Scientist: The target is an anti-sigma factor antagonist from Planctomycetota.

Target sequence: MPKRRRDVEFKEQKVGAVLVLRPEGPLKADSAEDLKNRMTQAMGESLGRCVLDASAIQFIDSRGLETLLEINEAVAQTGHLLKLCGANETVREVLDLTQLAAQFEQFPDVSSAVRSFL

Starting minibinder: EEEKENREQLKKVIRFIRRLFRRVRAWIEEDDDDDDDDIAINFLAEILIGIERLAPSPKMRNLLRQLKEVFRKDKDPEKFEEELDYLEEEVEEQ

A model of the two together, with the target as the first chain:
């Protein structure tokens, strides 16, 4: 399939036993579905030790927000909250305005999010 | 006291939406597509829908609905900026 500039790429990185997934692009209908699939796979591979790195997400729309909630519900089955790091001002404000900020563990960067598993 | 807190929250929302609108436009303009304004409007509209559906207060939901009406009627970036200016002044007067 041809790629367009609005397509979201995903970078994946292991930091010890933790999988860090970084979407690069806006979280909207199609990229949000891809994110859900990739997060589900990462949770299985890491036995639930994964972090969503939001530092390259420029925008998040209604479908992106719903997808984050769905992912968090899956993570909650492990007794944890979804770990989110690096959110820019726009994403943080959307989470605040929708009162979803408290439903995730938020960290300023990957290092602090990874350390939270210790 | 609660009215002061609501007023400050609405002002923050208006400033945020203005910043968001400008960021969406800048991101779209990198493509040099003739349809850029329509694409930007659709992204912003979807973001506003998400915030509206999850908004915790009736005043915030009403503000977001008013902004969506502006998009529906005109899809004109300059008129959207003017509506944000008007709403910001209206909030200040409360």

Every gain, loss or lack of change we discuss, like every structure, is computed rather than measured.

What does Lys12Arg do in the binder's first helix?

Colleague: It is predicted to be beneficial. Lys12 only grazes the target's Glu93, whereas arginine forms salt bridges with Glu93 and Asp96. Its broad, charged tip probably spans these acids more easily. This design becomes the current lead.

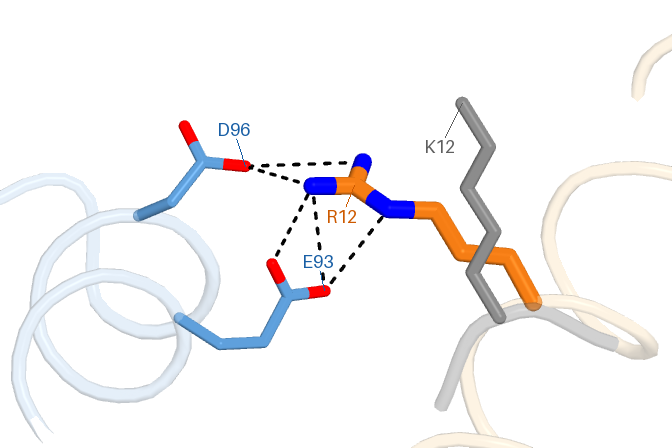
Lys12Arg beside the target's Glu93 and Asp96, with the old side chain gray, the new one orange and target residues blue. These views use one predicted model apiece and draw its polar contacts as dashes; the text goes by what most predictions agree on, which may be fewer bonds.

Scientist: And Leu54Tyr, in the second helix?

Colleague: That ranks far higher. Leucine rests against the target's Leu65 and Thr98; tyrosine keeps those and also reaches Leu69 and Leu100. The larger ring likely covers this hydrophobic patch more fully. The current lead now carries both mutations.

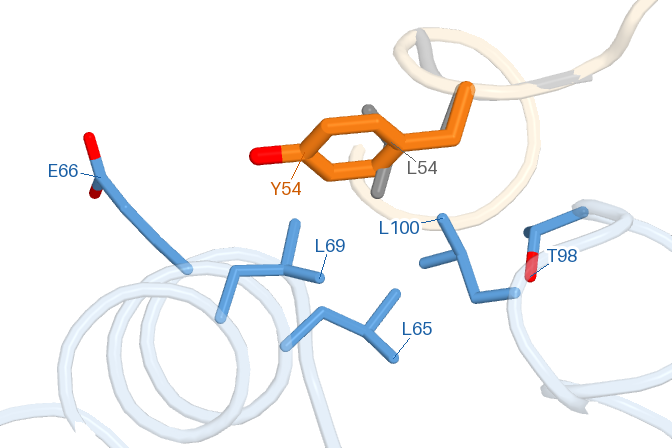
Leu54Tyr with target residues Leu65, Glu66, Leu69, Thr98 and Leu100.

Scientist: What about Gln9Leu and Phe16Tyr in the first helix, with Ala55Ser in the loop after the second?

Colleague: Together they are expected to hurt badly. Binder position 9 has no lasting target contact either way, and position 55 loses a faint touch on the target's Leu97. Tyr16, like phenylalanine, lies against the target's Thr90, Glu93, Val94 and Leu97. This design alone cannot show which mutation is responsible.

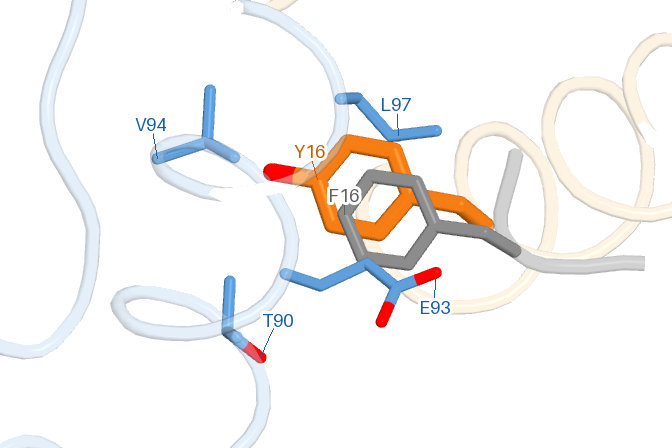
Phe16Tyr with target residues Thr90, Glu93, Val94 and Leu97.

Scientist: How do Phe16Leu, Ile28Tyr and Phe43Leu fare together?

Colleague: They rank lower. Leu16 keeps the same neighbors, and Tyr28, late in the first helix, brushes the target's Lys28, which isoleucine does not. In the second helix, Leu43 stays on the target's Lys28 and Phe59 but trades Pro26 for Asp61. The binder's Leu20 and Arg23 also leave Phe59. Losing aromatic surface may loosen the fit, though the mutations' effects are entangled.

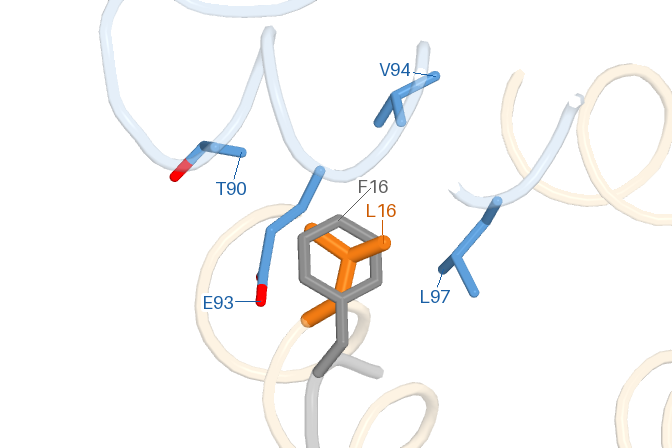
Phe16Leu with target residues Thr90, Glu93, Val94 and Leu97.

Scientist: What happens with Arg19Lys, in the first helix?

Colleague: It is predicted to be neutral. Arginine hardly meets the target's Glu89, while lysine makes a salt bridge with it. Water may compete for that pairing, leaving little net gain. The current lead stays.

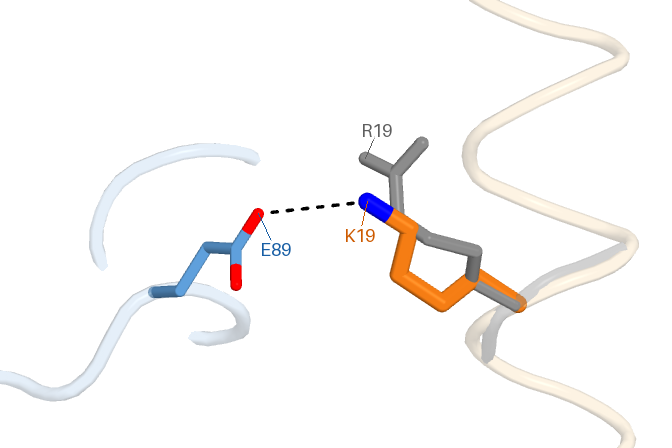
Arg19Lys beside the target's Glu89.

Scientist: And Ile49Val, in the second helix?

Colleague: The ranking hardly moves, so isoleucine stays. Both side chains sit against the target's Ser62, suggesting that isoleucine's extra carbon adds little.

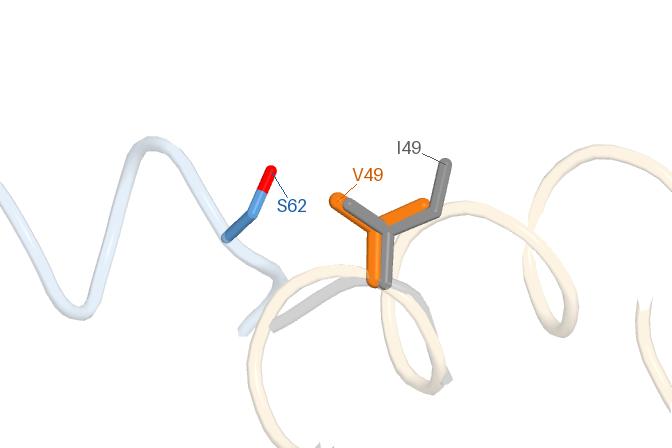
Ile49Val beside the target's Ser62.

Scientist: What does Phe16Glu do?

Colleague: It is predicted to be strongly deleterious. The binder no longer settles into a reliable pose, so its new contacts cannot be read. Plausibly, a negative charge is ill suited to the ring's place against the target's hydrophobic Val94 and Leu97 and acidic Glu93.

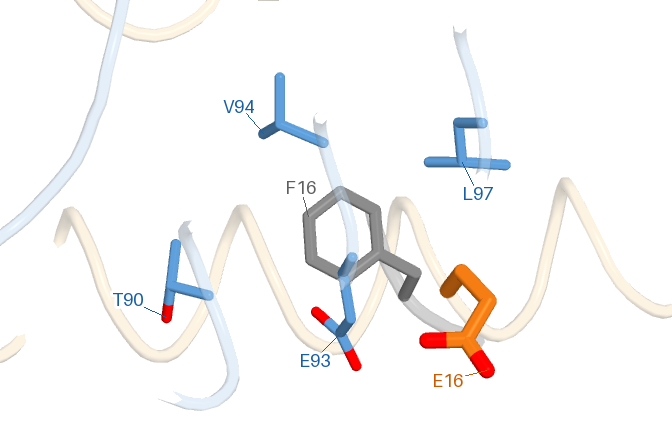
Phe16Glu with target residues Thr90, Glu93, Val94 and Leu97.

Scientist: And Phe16Tyr by itself?

Colleague: It ranks far lower, enough to account for the earlier loss alongside Gln9Leu and Ala55Ser. The ring keeps its neighbors, but the binder's Arg23 slips off the target's Phe59, and its Phe43 off Pro26. The added hydroxyl may not fit this spot, shifting the wider interface.

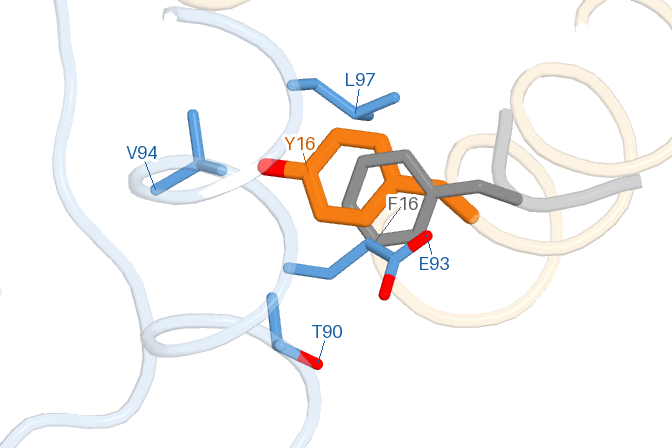
Phe16Tyr with target residues Thr90, Glu93, Val94 and Leu97.

Scientist: What about Val13Gln, in the first helix?

Colleague: That is expected to hurt. Glutamine makes fuller contact with the target's Leu97 than valine does, but the binder's Arg12 loses Leu97 and its salt bridges to Glu93 and Asp96. A polar amide may suit this spot poorly and disturb its neighbor, outweighing contacts gained elsewhere.

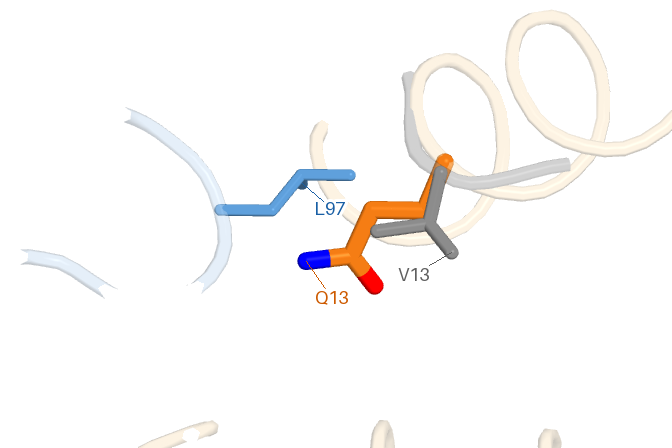
Val13Gln beside the target's Leu97.

Scientist: How does Ala55Ser do alone?

Colleague: It ranks level with the current lead and is not kept. Either small residue just skims the target's Leu97, so the hydroxyl probably has little to affect.

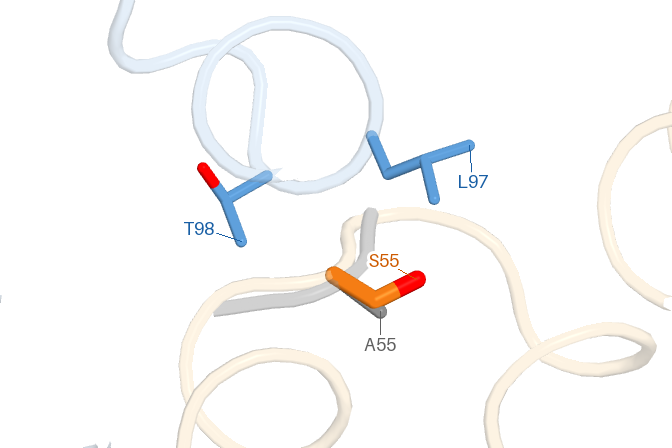
Ala55Ser with target residues Leu97 and Thr98.

Scientist: What about Val13Leu, Arg19Lys and Asp31Asn, all in the first helix?

Colleague: The combination is predicted to be beneficial and becomes the current lead. Leu13 lies against the target's Leu97, which valine only skims, and Lys19 pairs with Glu89. Asn31 gives up aspartate's slight contact with the target's Arg4. The binder's Met60 also arrives on Leu97 as Arg12 leaves it. Better hydrophobic cover of Leu97 is a plausible reason, since Arg19Lys alone is neutral, but neither of the other mutations is isolated.

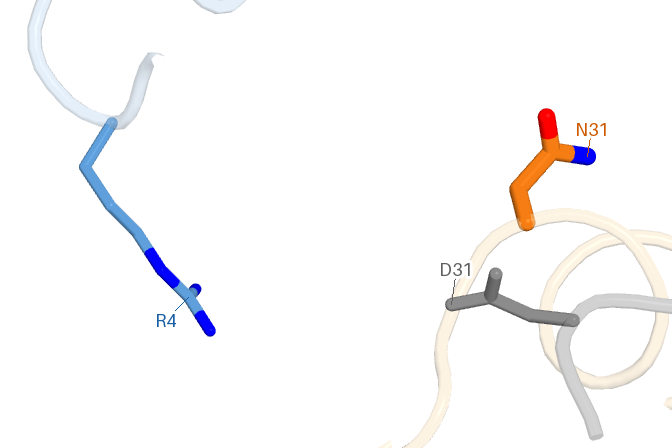
Asp31Asn near the target's Arg4.

Scientist: And Met60Ser, in the third helix?

Colleague: It ranks lower. Methionine reaches the target's Leu97, whereas the short, polar serine makes no lasting target contact. That suggests methionine's hydrophobic reach is useful.

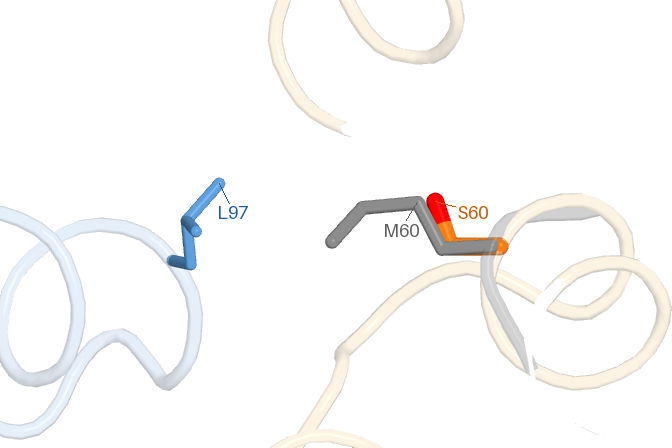
Met60Ser near the target's Leu97.

Scientist: What does Ala55Ser do in this background?

Colleague: It is predicted to be neutral again, and alanine stays. Serine brushes the target's Thr98 as well as Leu97, and the binder's Ile51 picks up Leu97, apparently to little effect.

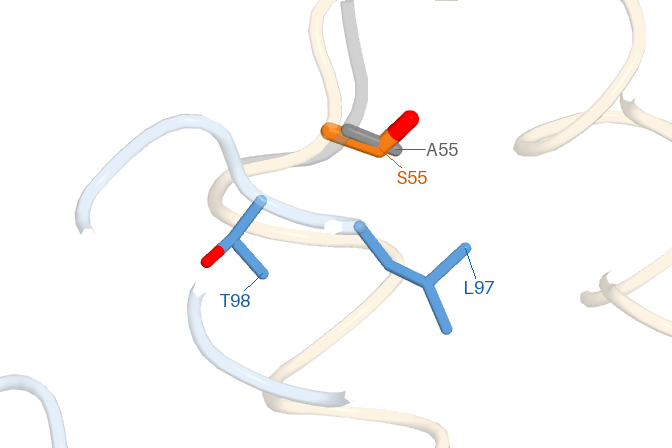
Ala55Ser with target residues Leu97 and Thr98.

Scientist: And Phe16Tyr on the current lead?

Colleague: It is expected to hurt severely. Tyrosine keeps the ring's contacts and even hydrogen-bonds to the backbone of the target's Thr90. Yet the binder's Arg23 loses both Phe59 and its salt bridge to Glu89, and its Phe43 leaves Pro26. Even with a partner, the hydroxyl seems to cost more than it brings.

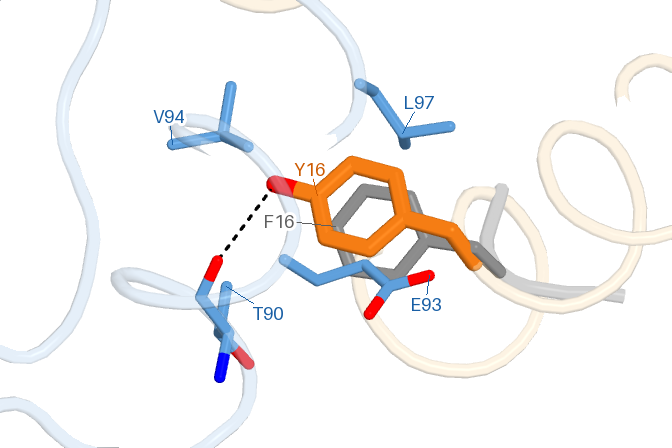
Phe16Tyr with target residues Thr90, Glu93, Val94 and Leu97.

Scientist: How about Ile47Ser, in the second helix?

Colleague: That is predicted to be highly deleterious. Isoleucine nestles against the target's Phe59 and Asp61, while serine only grazes Ile60, Asp61 and Ser62. The binder's Tyr54 also loses the target's Leu65, and its Met60 loses Leu97. Isoleucine's hydrophobic bulk probably seats this helix against the target's loop.

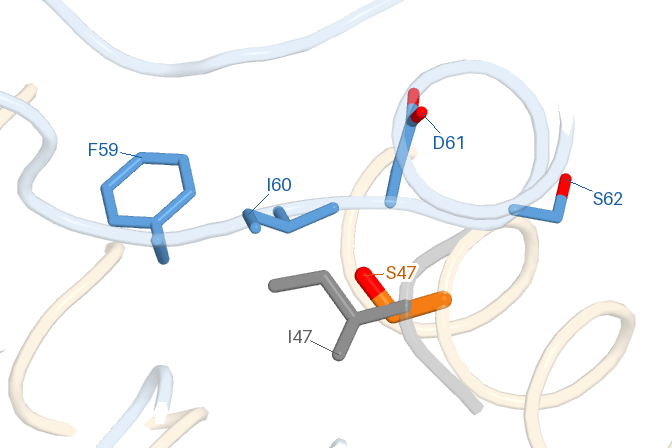
Ile47Ser with target residues Phe59, Ile60, Asp61 and Ser62.

Scientist: What comes of Phe16Tyr, Ile28Ala and Pro56Leu together?

Colleague: The design ranks much lower. Binder position 28 has no persistent target contact either way, and Leu56, in the loop, meets the target's Gln99 as proline does. Tyr16 keeps its neighbors, but the binder's Leu20 and Arg23 come off Phe59, and Arg23 loses Glu89. Phe16Tyr alone causes a large drop, so the other mutations are hard to judge.

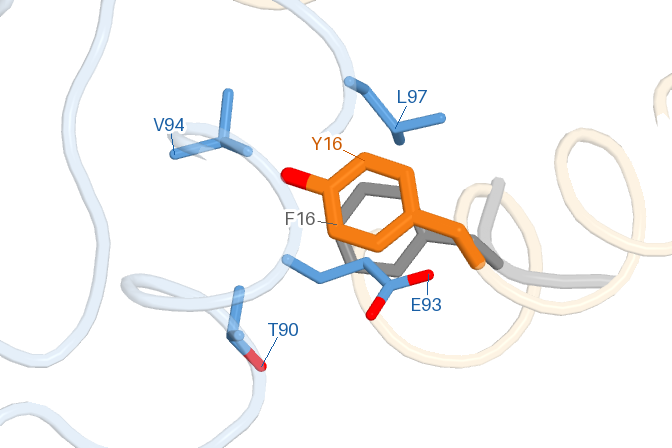
Phe16Tyr with target residues Thr90, Glu93, Val94 and Leu97.

Scientist: And Leu20Gln, in the first helix?

Colleague: It ranks about the same and is not adopted. Leucine rests on the target's Phe59, while glutamine only brushes Phe59 and Thr90. The binder's Arg23 loses its salt bridge to Glu89 but gains a hydrogen bond to the Gln58 backbone. Such trades may cancel, though the contacts do not clearly explain the tolerance.

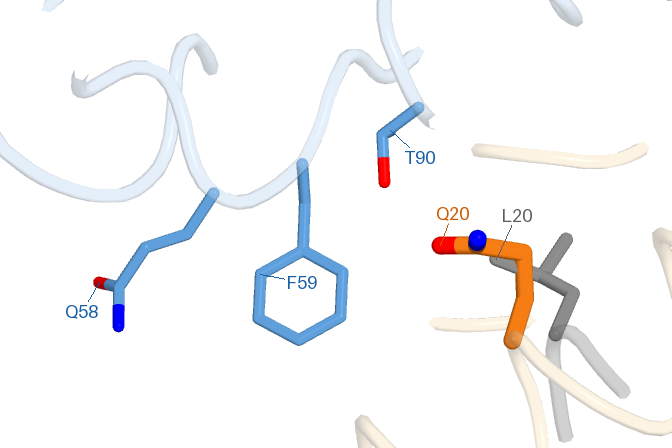
Leu20Gln with target residues Gln58, Phe59 and Thr90.

Scientist: Which design is best overall?

Colleague: The one carrying Lys12Arg, Val13Leu, Arg19Lys, Asp31Asn and Leu54Tyr. It ranks far higher than the start, and its interface is predicted with confidence.

Final sequence: EEEKENREQLKRLIRFIRKLFRRVRAWIEENDDDDDDDIAINFLAEILIGIERYAPSPKMRNLLRQLKEVFRKDKDPEKFEEELDYLEEEVEEQ

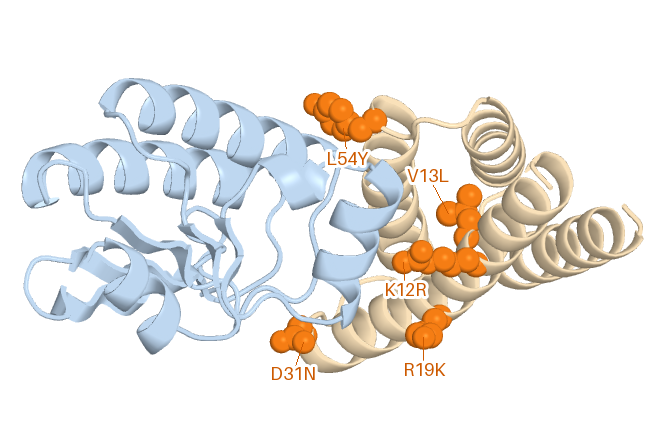
The final complex, with the target pale blue, the binder pale orange and side chains that differ from the start as orange spheres.

Scientist: So what does this target want from a binder?

Colleague: The predictions favor well-fitted hydrophobic side chains, flanked by positive charges that meet the target's acids. On the binder, that means phenylalanine at 16 against the target's Thr90, Glu93, Val94 and Leu97, isoleucine at 47 against Phe59, and tyrosine at 54 across Leu65, Leu69, Thr98 and Leu100. Methionine at 60, and probably leucine at 13, help cover the target's Leu97. Arginine at 12 suits its Glu93 and Asp96.

The binder's Arg23, Val24, Trp27 and Phe43 also surround the target's Phe59, though none is varied alone. Binder positions 19, 20, 49 and 55 tolerate the substitutions tried. The predictions argue most strongly against tyrosine or glutamate at 16 and serine at 47, and also against glutamine at 13 and serine at 60.